Tuning a minibinder against CcmA

The target is the cell shape determination protein CcmA from Candidatus Chloroploca, possibly just one domain of it: MLIRAGNVVLHTDAQVGGSIYVLGGALDVDGLIMGDLVVLDGWVTLGPTARIGGDLRIGNGTTRGSELALVEGSIISGLTLPVEQA

The starting binder has 92 residues: SEEIIEAIKELVKEILKENKGEKAIIIAPALEDGYNLIYIYSGDEISALIVPEDVTITIRSDPDDPDILLVYLTDPDGEEKLYKFVIRPPPS

The two are predicted to dock like this:
């Protein structure tokens, strides 16, 4: 089975000074997100070096490895889109 | 799929509105099948990349300037292109 692990890879030396919103596609996180990681839809893999300074918010997508990452805020499931009419 | 597209557009508007003066990266499916759309928001400046689905995007930080993102696009053949994005807010 070949799963494209991500169209986007946040490298171990990356520091994103804000938030990342995933509305679809794939994201591998190995670096630092200083704000929130918001996964509304898509495939997200969090590695053991991943660090999220805010919350990990999970909507309709697939998120793996949240137990491996350092999430400084809360891990929140059942996220509603900002338009709230979903 | 029209409903999904409109939801993405509204979500992007809300994210941009609520992140004014803040940094955000938005990863979203493109309108055209087989592509991804990446928004990089930095205060008043928005950069967008439309990238084929089979291209890997690696985001790294410039070791000398944390406000610079180094975005590497690697196609399936191993060809690599580098884009530098300056994600500074306007001078405060």

The site consists mostly of target strands and adjoining loops. Binder strand 1 pairs with the backbone around target S19 to L23, strand 4 pairs with target N7 to H11, and helix 1 rests against target Y21, L23 and L81.

All structures and binding changes here come from computation, with no measurement to confirm them. Each trial mutates the incumbent, the best design so far. Residues belong to the binder unless marked as the target's.

1. Problem: Is I57M a gain-of-binding mutation in the model? In strand 4, I57 touches target V8 and makes backbone hydrogen bonds to target N7 and V9. Solution: No, it is predicted to be neutral, and the incumbent stays. Methionine keeps the same contacts, probably because backbone pairing tolerates either hydrophobic side chain.

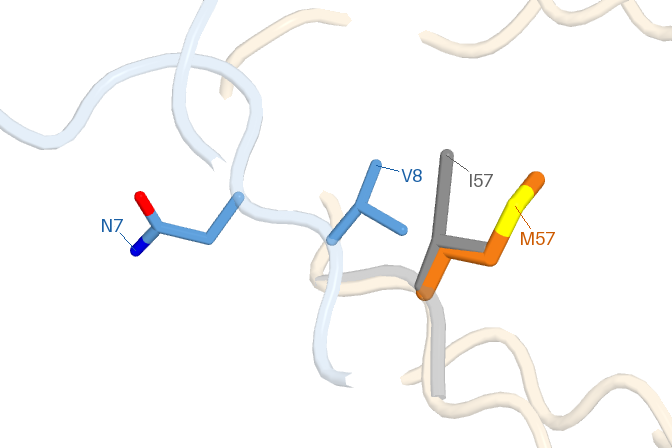
I57M beside target N7 and V8, with the old side chain gray, the new one orange and target residues blue. Dashes in these pictures mark polar contacts in a single prediction; the text counts only contacts that most of the models share.

2. Problem: Is T58S harmful or helpful to the complex? T58, in strand 4, leans against target H11. Solution: Neither, in the prediction, so threonine remains. Serine hydrogen-bonds to target H11 instead, apparently an even trade for the lost packing.

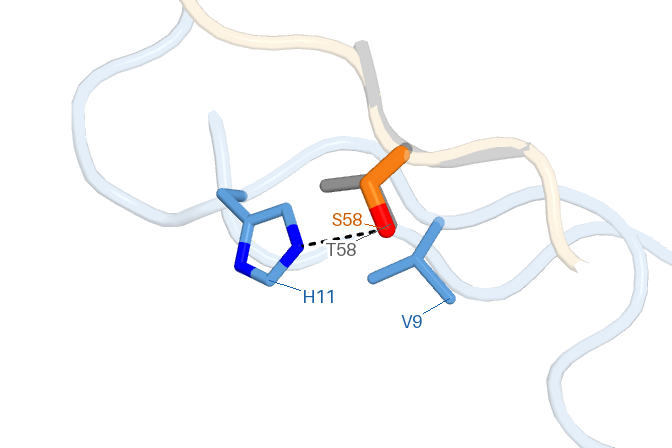
T58S with target V9 and H11.

3. Problem: Is a variant with E53R, D54W and S61Q predicted to bind less or more avidly than the incumbent? Loop residue E53 grazes target R4 and N7, while D54 has no stable contact. S61, in strand 4, touches target A14 and hydrogen-bonds to the target Q15 backbone. Solution: Less avidly, as modelled, so all three are dropped. R53 meets target A5, and W54 only brushes target R4. Q61 keeps the hydrogen bond but shifts from target A14 onto target D13 and Q15, while R60 stops packing against target D13. Glutamine may crowd this loop, though no mutation is isolated.

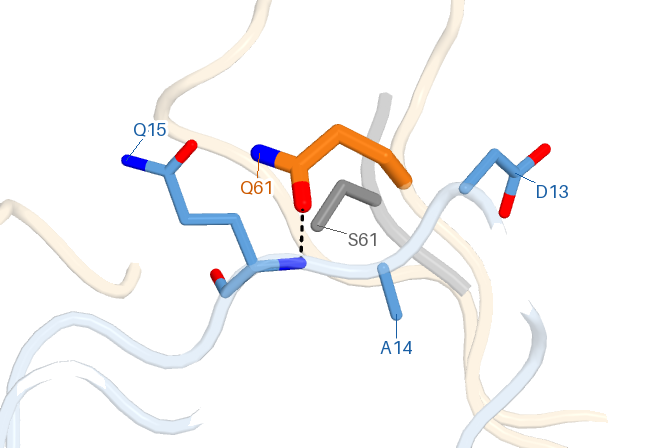
S61Q with target D13, A14 and Q15.

4. Problem: Do N19D, I26F and I57V strengthen the binder's modelled hold? N19, in helix 1, hydrogen-bonds to target Y21. I26, in strand 1, touches target Y21 and L23, and I57 lies along target N7 to V9. Solution: No, predicted binding stays roughly level, and none is kept. D19 loses its bond, F26 and L11 lose target L23, and V57 preserves the old contacts. Gains elsewhere may compensate: I27 makes a backbone bond to target G24, and E53 meets target A5.

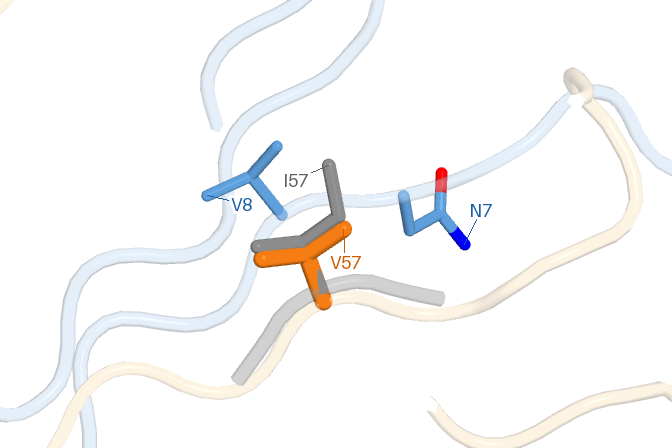
I57V with target N7 and V8.

5. Problem: Is K23S favourable or unfavourable for computed binding? Loop residue K23 touches target G17 and shares a backbone hydrogen bond with target S19. Solution: Favourable, by prediction, and S23 joins the incumbent. Serine keeps the backbone bond and gives up target G17, so the contacts do not explain the gain.

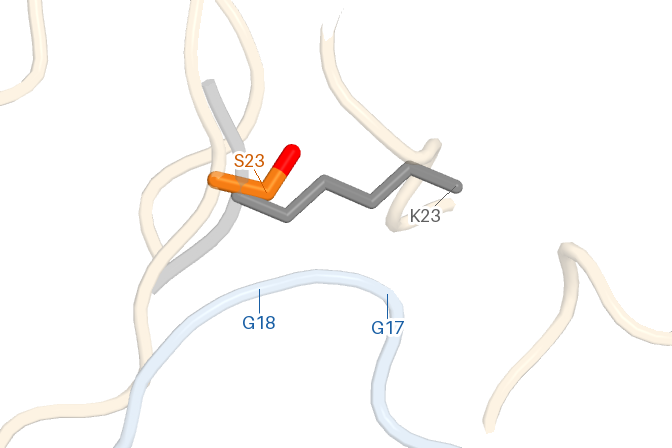
K23S with target G17 and G18.

6. Problem: Could P29M, T56H and P89H weaken the modelled interaction? P29, in strand 1, touches target G24, T56 in strand 4 grazes target N7, and loop residue P89 meets target G17 and M34. Solution: Unlikely; binding is expected to stay similar, and the incumbent stands. M29 adds target G25, H56 makes only glancing contacts, and H89 keeps proline's partners. New contacts elsewhere, including a salt bridge from E53 to target R4, bring no evident net benefit.

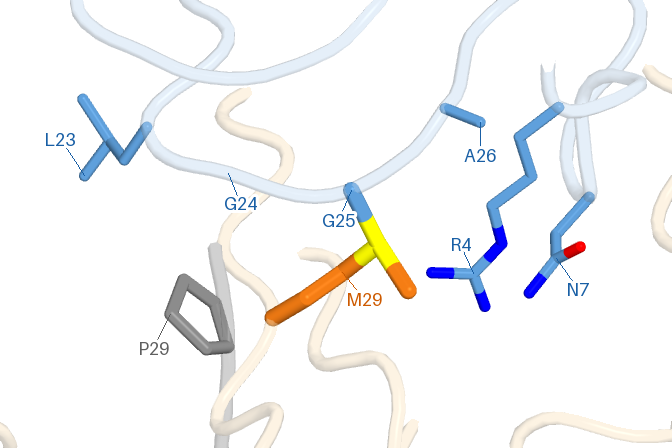
P29M with target R4, N7, L23, G24, G25 and A26.

7. Problem: Should R60K with S61Q count as a gain-of-binding variant in the model? In strand 4, R60 lies against target H11 and D13, forming a salt bridge with the latter. S61 touches target A14 and bonds to the target Q15 backbone. Solution: No, it suffers a large predicted loss and is discarded. K60 retains only target H11, and Q61 keeps its hydrogen bond but leaves target A14. The broken salt bridge may matter, but glutamine at 61 also featured in the loss in trial 3, so either mutation could be responsible.

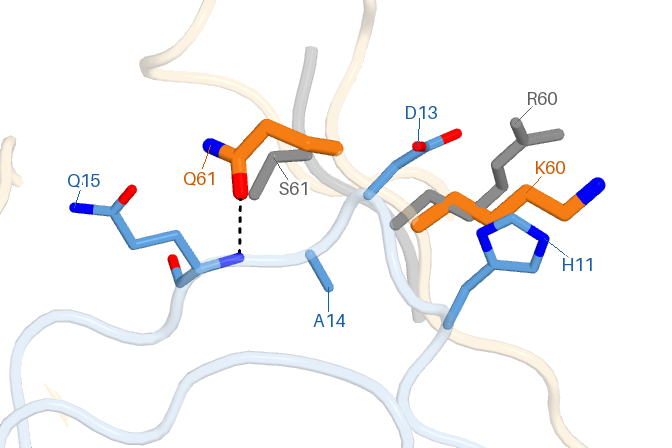
R60K and S61Q with target H11, D13, A14 and Q15.

8. Problem: Does L69Y harm or help the complex? L69, in strand 5, just reaches target Q15 and V16. Solution: It is predicted to harm it, so leucine stays. Tyrosine adds only a faint contact with target G17. Meanwhile S23 loses its backbone bond to target S19, L11 leaves target L81, and R60 stops packing against target D13. The larger ring may nudge the binder out of position.

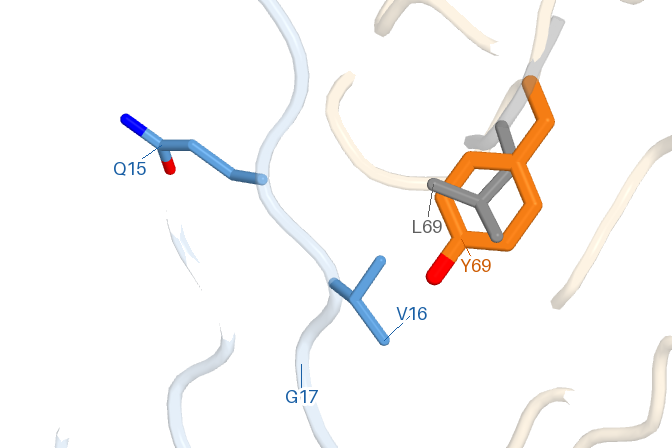
L69Y with target Q15, V16 and G17.

9. Problem: Is the I25P variant expected to bind less or more avidly? I25, in strand 1, touches target V16 and makes backbone hydrogen bonds with target S19 and Y21. Solution: Far less avidly, by prediction, and isoleucine is retained. The variant cannot be placed reliably on the target. Proline lacks a backbone amide hydrogen and fits poorly within strands, so it probably disrupts the pairing.

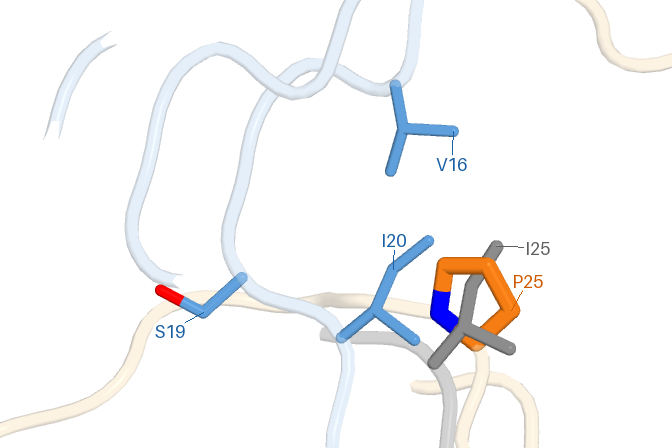
I25P with target V16, S19 and I20.

10. Problem: Do N36F and E53N tighten the binder's predicted grip? N36, in strand 2, has no lasting target contact, and E53 merely brushes target N7. Solution: Yes, computed binding strengthens, and both enter the incumbent. F36 settles against target G6 and V8, N53 touches target A5 and makes a backbone bond to target G6, and P29 gains target L23. Added hydrophobic cover and longer backbone pairing could each contribute.

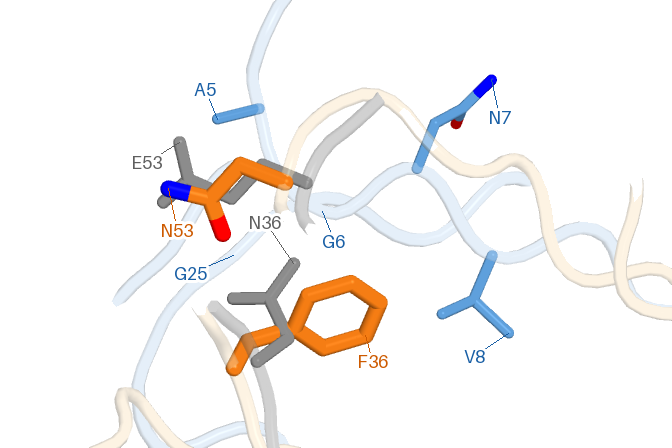
E53N and N36F with target A5, G6, N7, V8 and G25.

11. Problem: Is I57V on its own favourable or unfavourable? I57 still touches target V8 and pairs with target N7 and V9. Solution: Neither; it looks neutral in the model and is not adopted here. Valine preserves those contacts, suggesting that isoleucine's extra carbon contributes little.

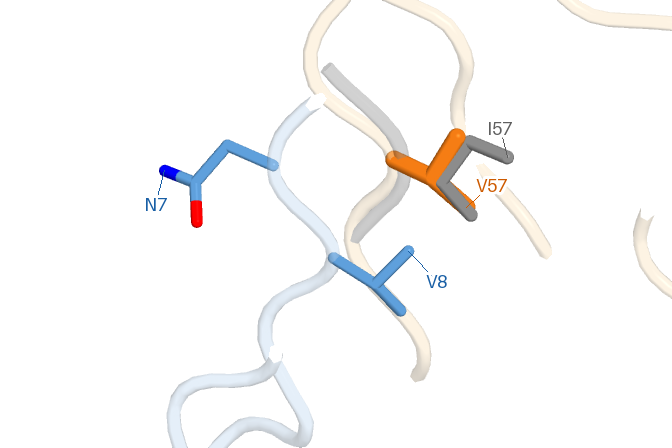
I57V beside target N7 and V8.

12. Problem: Could S23P, I59L and S61T weaken the computed interaction? S23 bonds to the target S19 backbone. I59, in strand 4, touches target V8 and L10 and pairs with target V9 and H11, while S61 engages target A14 and Q15. Solution: Unlikely; they are predicted to strengthen it, and all three carry forward. P23 trades the backbone bond for contact with target G17, L59 keeps isoleucine's partners, and T61 holds the target Q15 bond without touching target A14. Packing is also lost between I27 and target V22, and between R60 and target D13. These contacts leave the gain unexplained, though proline might usefully stiffen the loop.

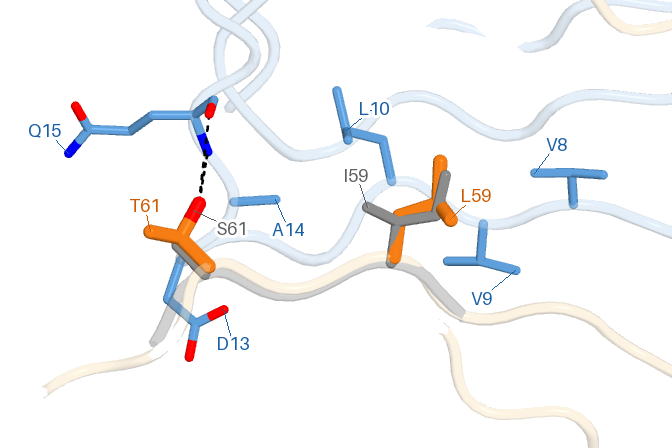
I59L and S61T with target V8, V9, L10, D13, A14 and Q15.

13. Problem: Is E22R with I57V a gain-of-binding variant, as modelled? Loop residue E22 has no consistent target contact, and I57 runs along target N7 to V9. Solution: Yes, it gains predicted binding and becomes the incumbent. Neither position changes its contacts. Since I57V alone was neutral on an earlier incumbent, R22 is the likelier contributor, perhaps through long-range attraction to this acidic target, but it is not tested alone.

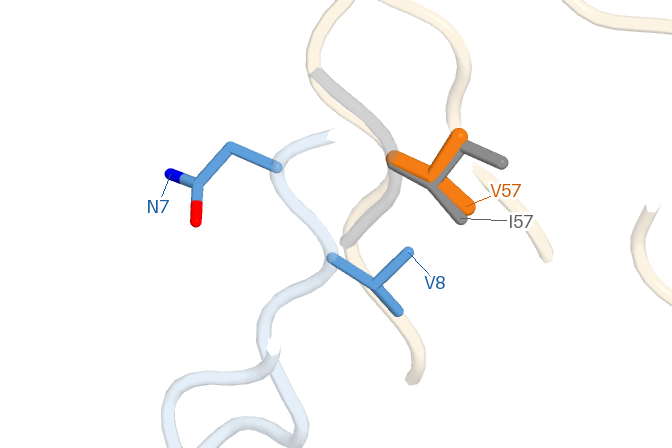
I57V next to target N7 and V8.

14. Problem: Are I15V and F36Y harmful or helpful? I15, in helix 1, touches target Y21 and L23, and F36 covers target G6 and V8. Solution: Harmful, according to the prediction, so neither is kept. V15 loses target L23, and L11 loses target L81. Y36 keeps the ring's contacts and adds a hydrogen bond to the target N7 backbone. Thinner helix packing or the cost of burying a hydroxyl may outweigh that bond.

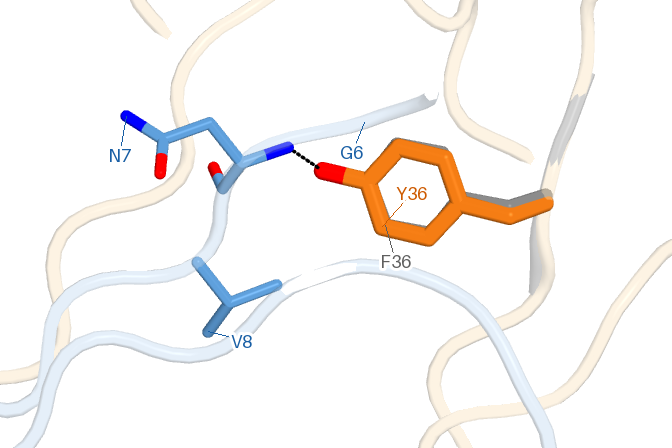
F36Y with target G6, N7 and V8.

15. Problem: With A7R and A48I, is the binder predicted to hold on less or more avidly? Neither A7 in helix 1 nor A48 in strand 3 steadily touches the target. Solution: About equally avidly, as computed, leaving the incumbent unchanged. Both replacements also stay off the interface, which probably explains the result, although N53 loses its backbone bond to target G6.

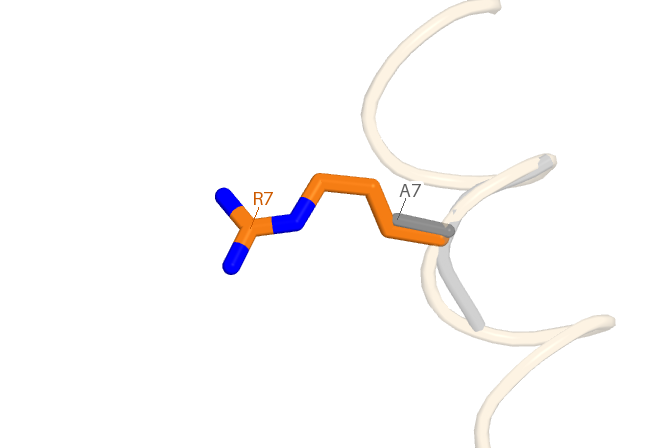
A7R, with no target residue near enough to draw.

16. Problem: Do L11I and V86F strengthen the modelled hold on the target? L11, in helix 1, touches target L23, L81 and V83, while V86 in strand 6 has no regular target partner. Solution: No, predicted binding stays about where it was, and both are dropped. I11 keeps only target L23, I15 loses that residue, and F86 gains nothing. These helix contacts seem to have some slack, hinting that F36Y mattered in trial 14.

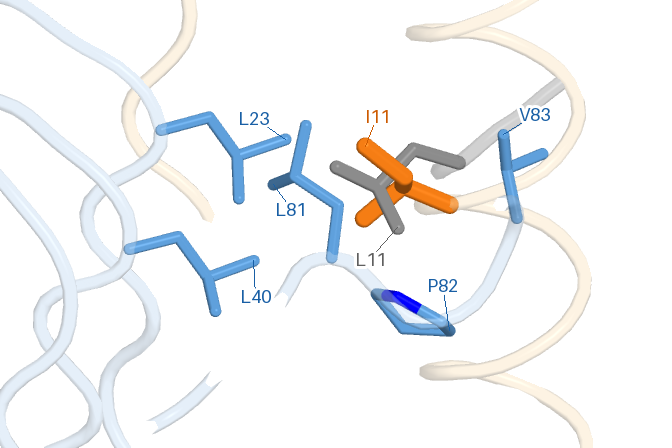
L11I with target L23, L40, L81, P82 and V83.

The best design comes from trial 13 and differs from the start by E22R, K23P, N36F, E53N, I57V, I59L and S61T. It is predicted to bind far better than the starting binder. In its confidently modelled interface, P23 does make the backbone bond to target S19, and T61 does touch target A14.

Its sequence is: SEEIIEAIKELVKEILKENKGRPAIIIAPALEDGYFLIYIYSGDEISALIVPNDVTVTLRTDPDDPDILLVYLTDPDGEEKLYKFVIRPPPS

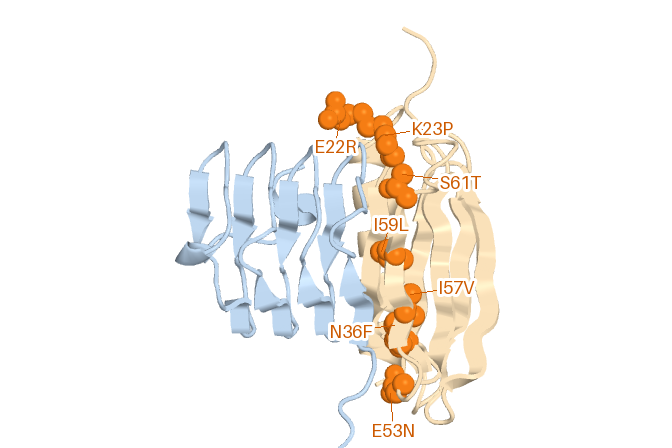
The final complex, with the target pale blue, the binder pale orange and side chains that differ from the start as orange spheres.

What does this target want? The predictions favour backbone pairing along both target strands: binder positions 25 and 27 against target S19 to L23, and 57 and 59 against target N7 to H11. Hydrophobic side chains suit these positions, with isoleucine at 25 and 27, isoleucine, valine or methionine at 57, and leucine or isoleucine at 59. L11, I15 and I26 cover the patch around target Y21 and L23.

Around that core, the favoured combinations place phenylalanine at 36 over target G6 and V8, asparagine at 53, and a small hydroxyl-bearing residue at 61 near target Q15. They also have arginine at 22 and 60, and serine or proline at 23. Most of these preferences rest on grouped mutations. The predictions argue against proline at 25 and tyrosine at 69, and less directly against glutamine at 61, lysine at 60, and valine at 15 combined with tyrosine at 36.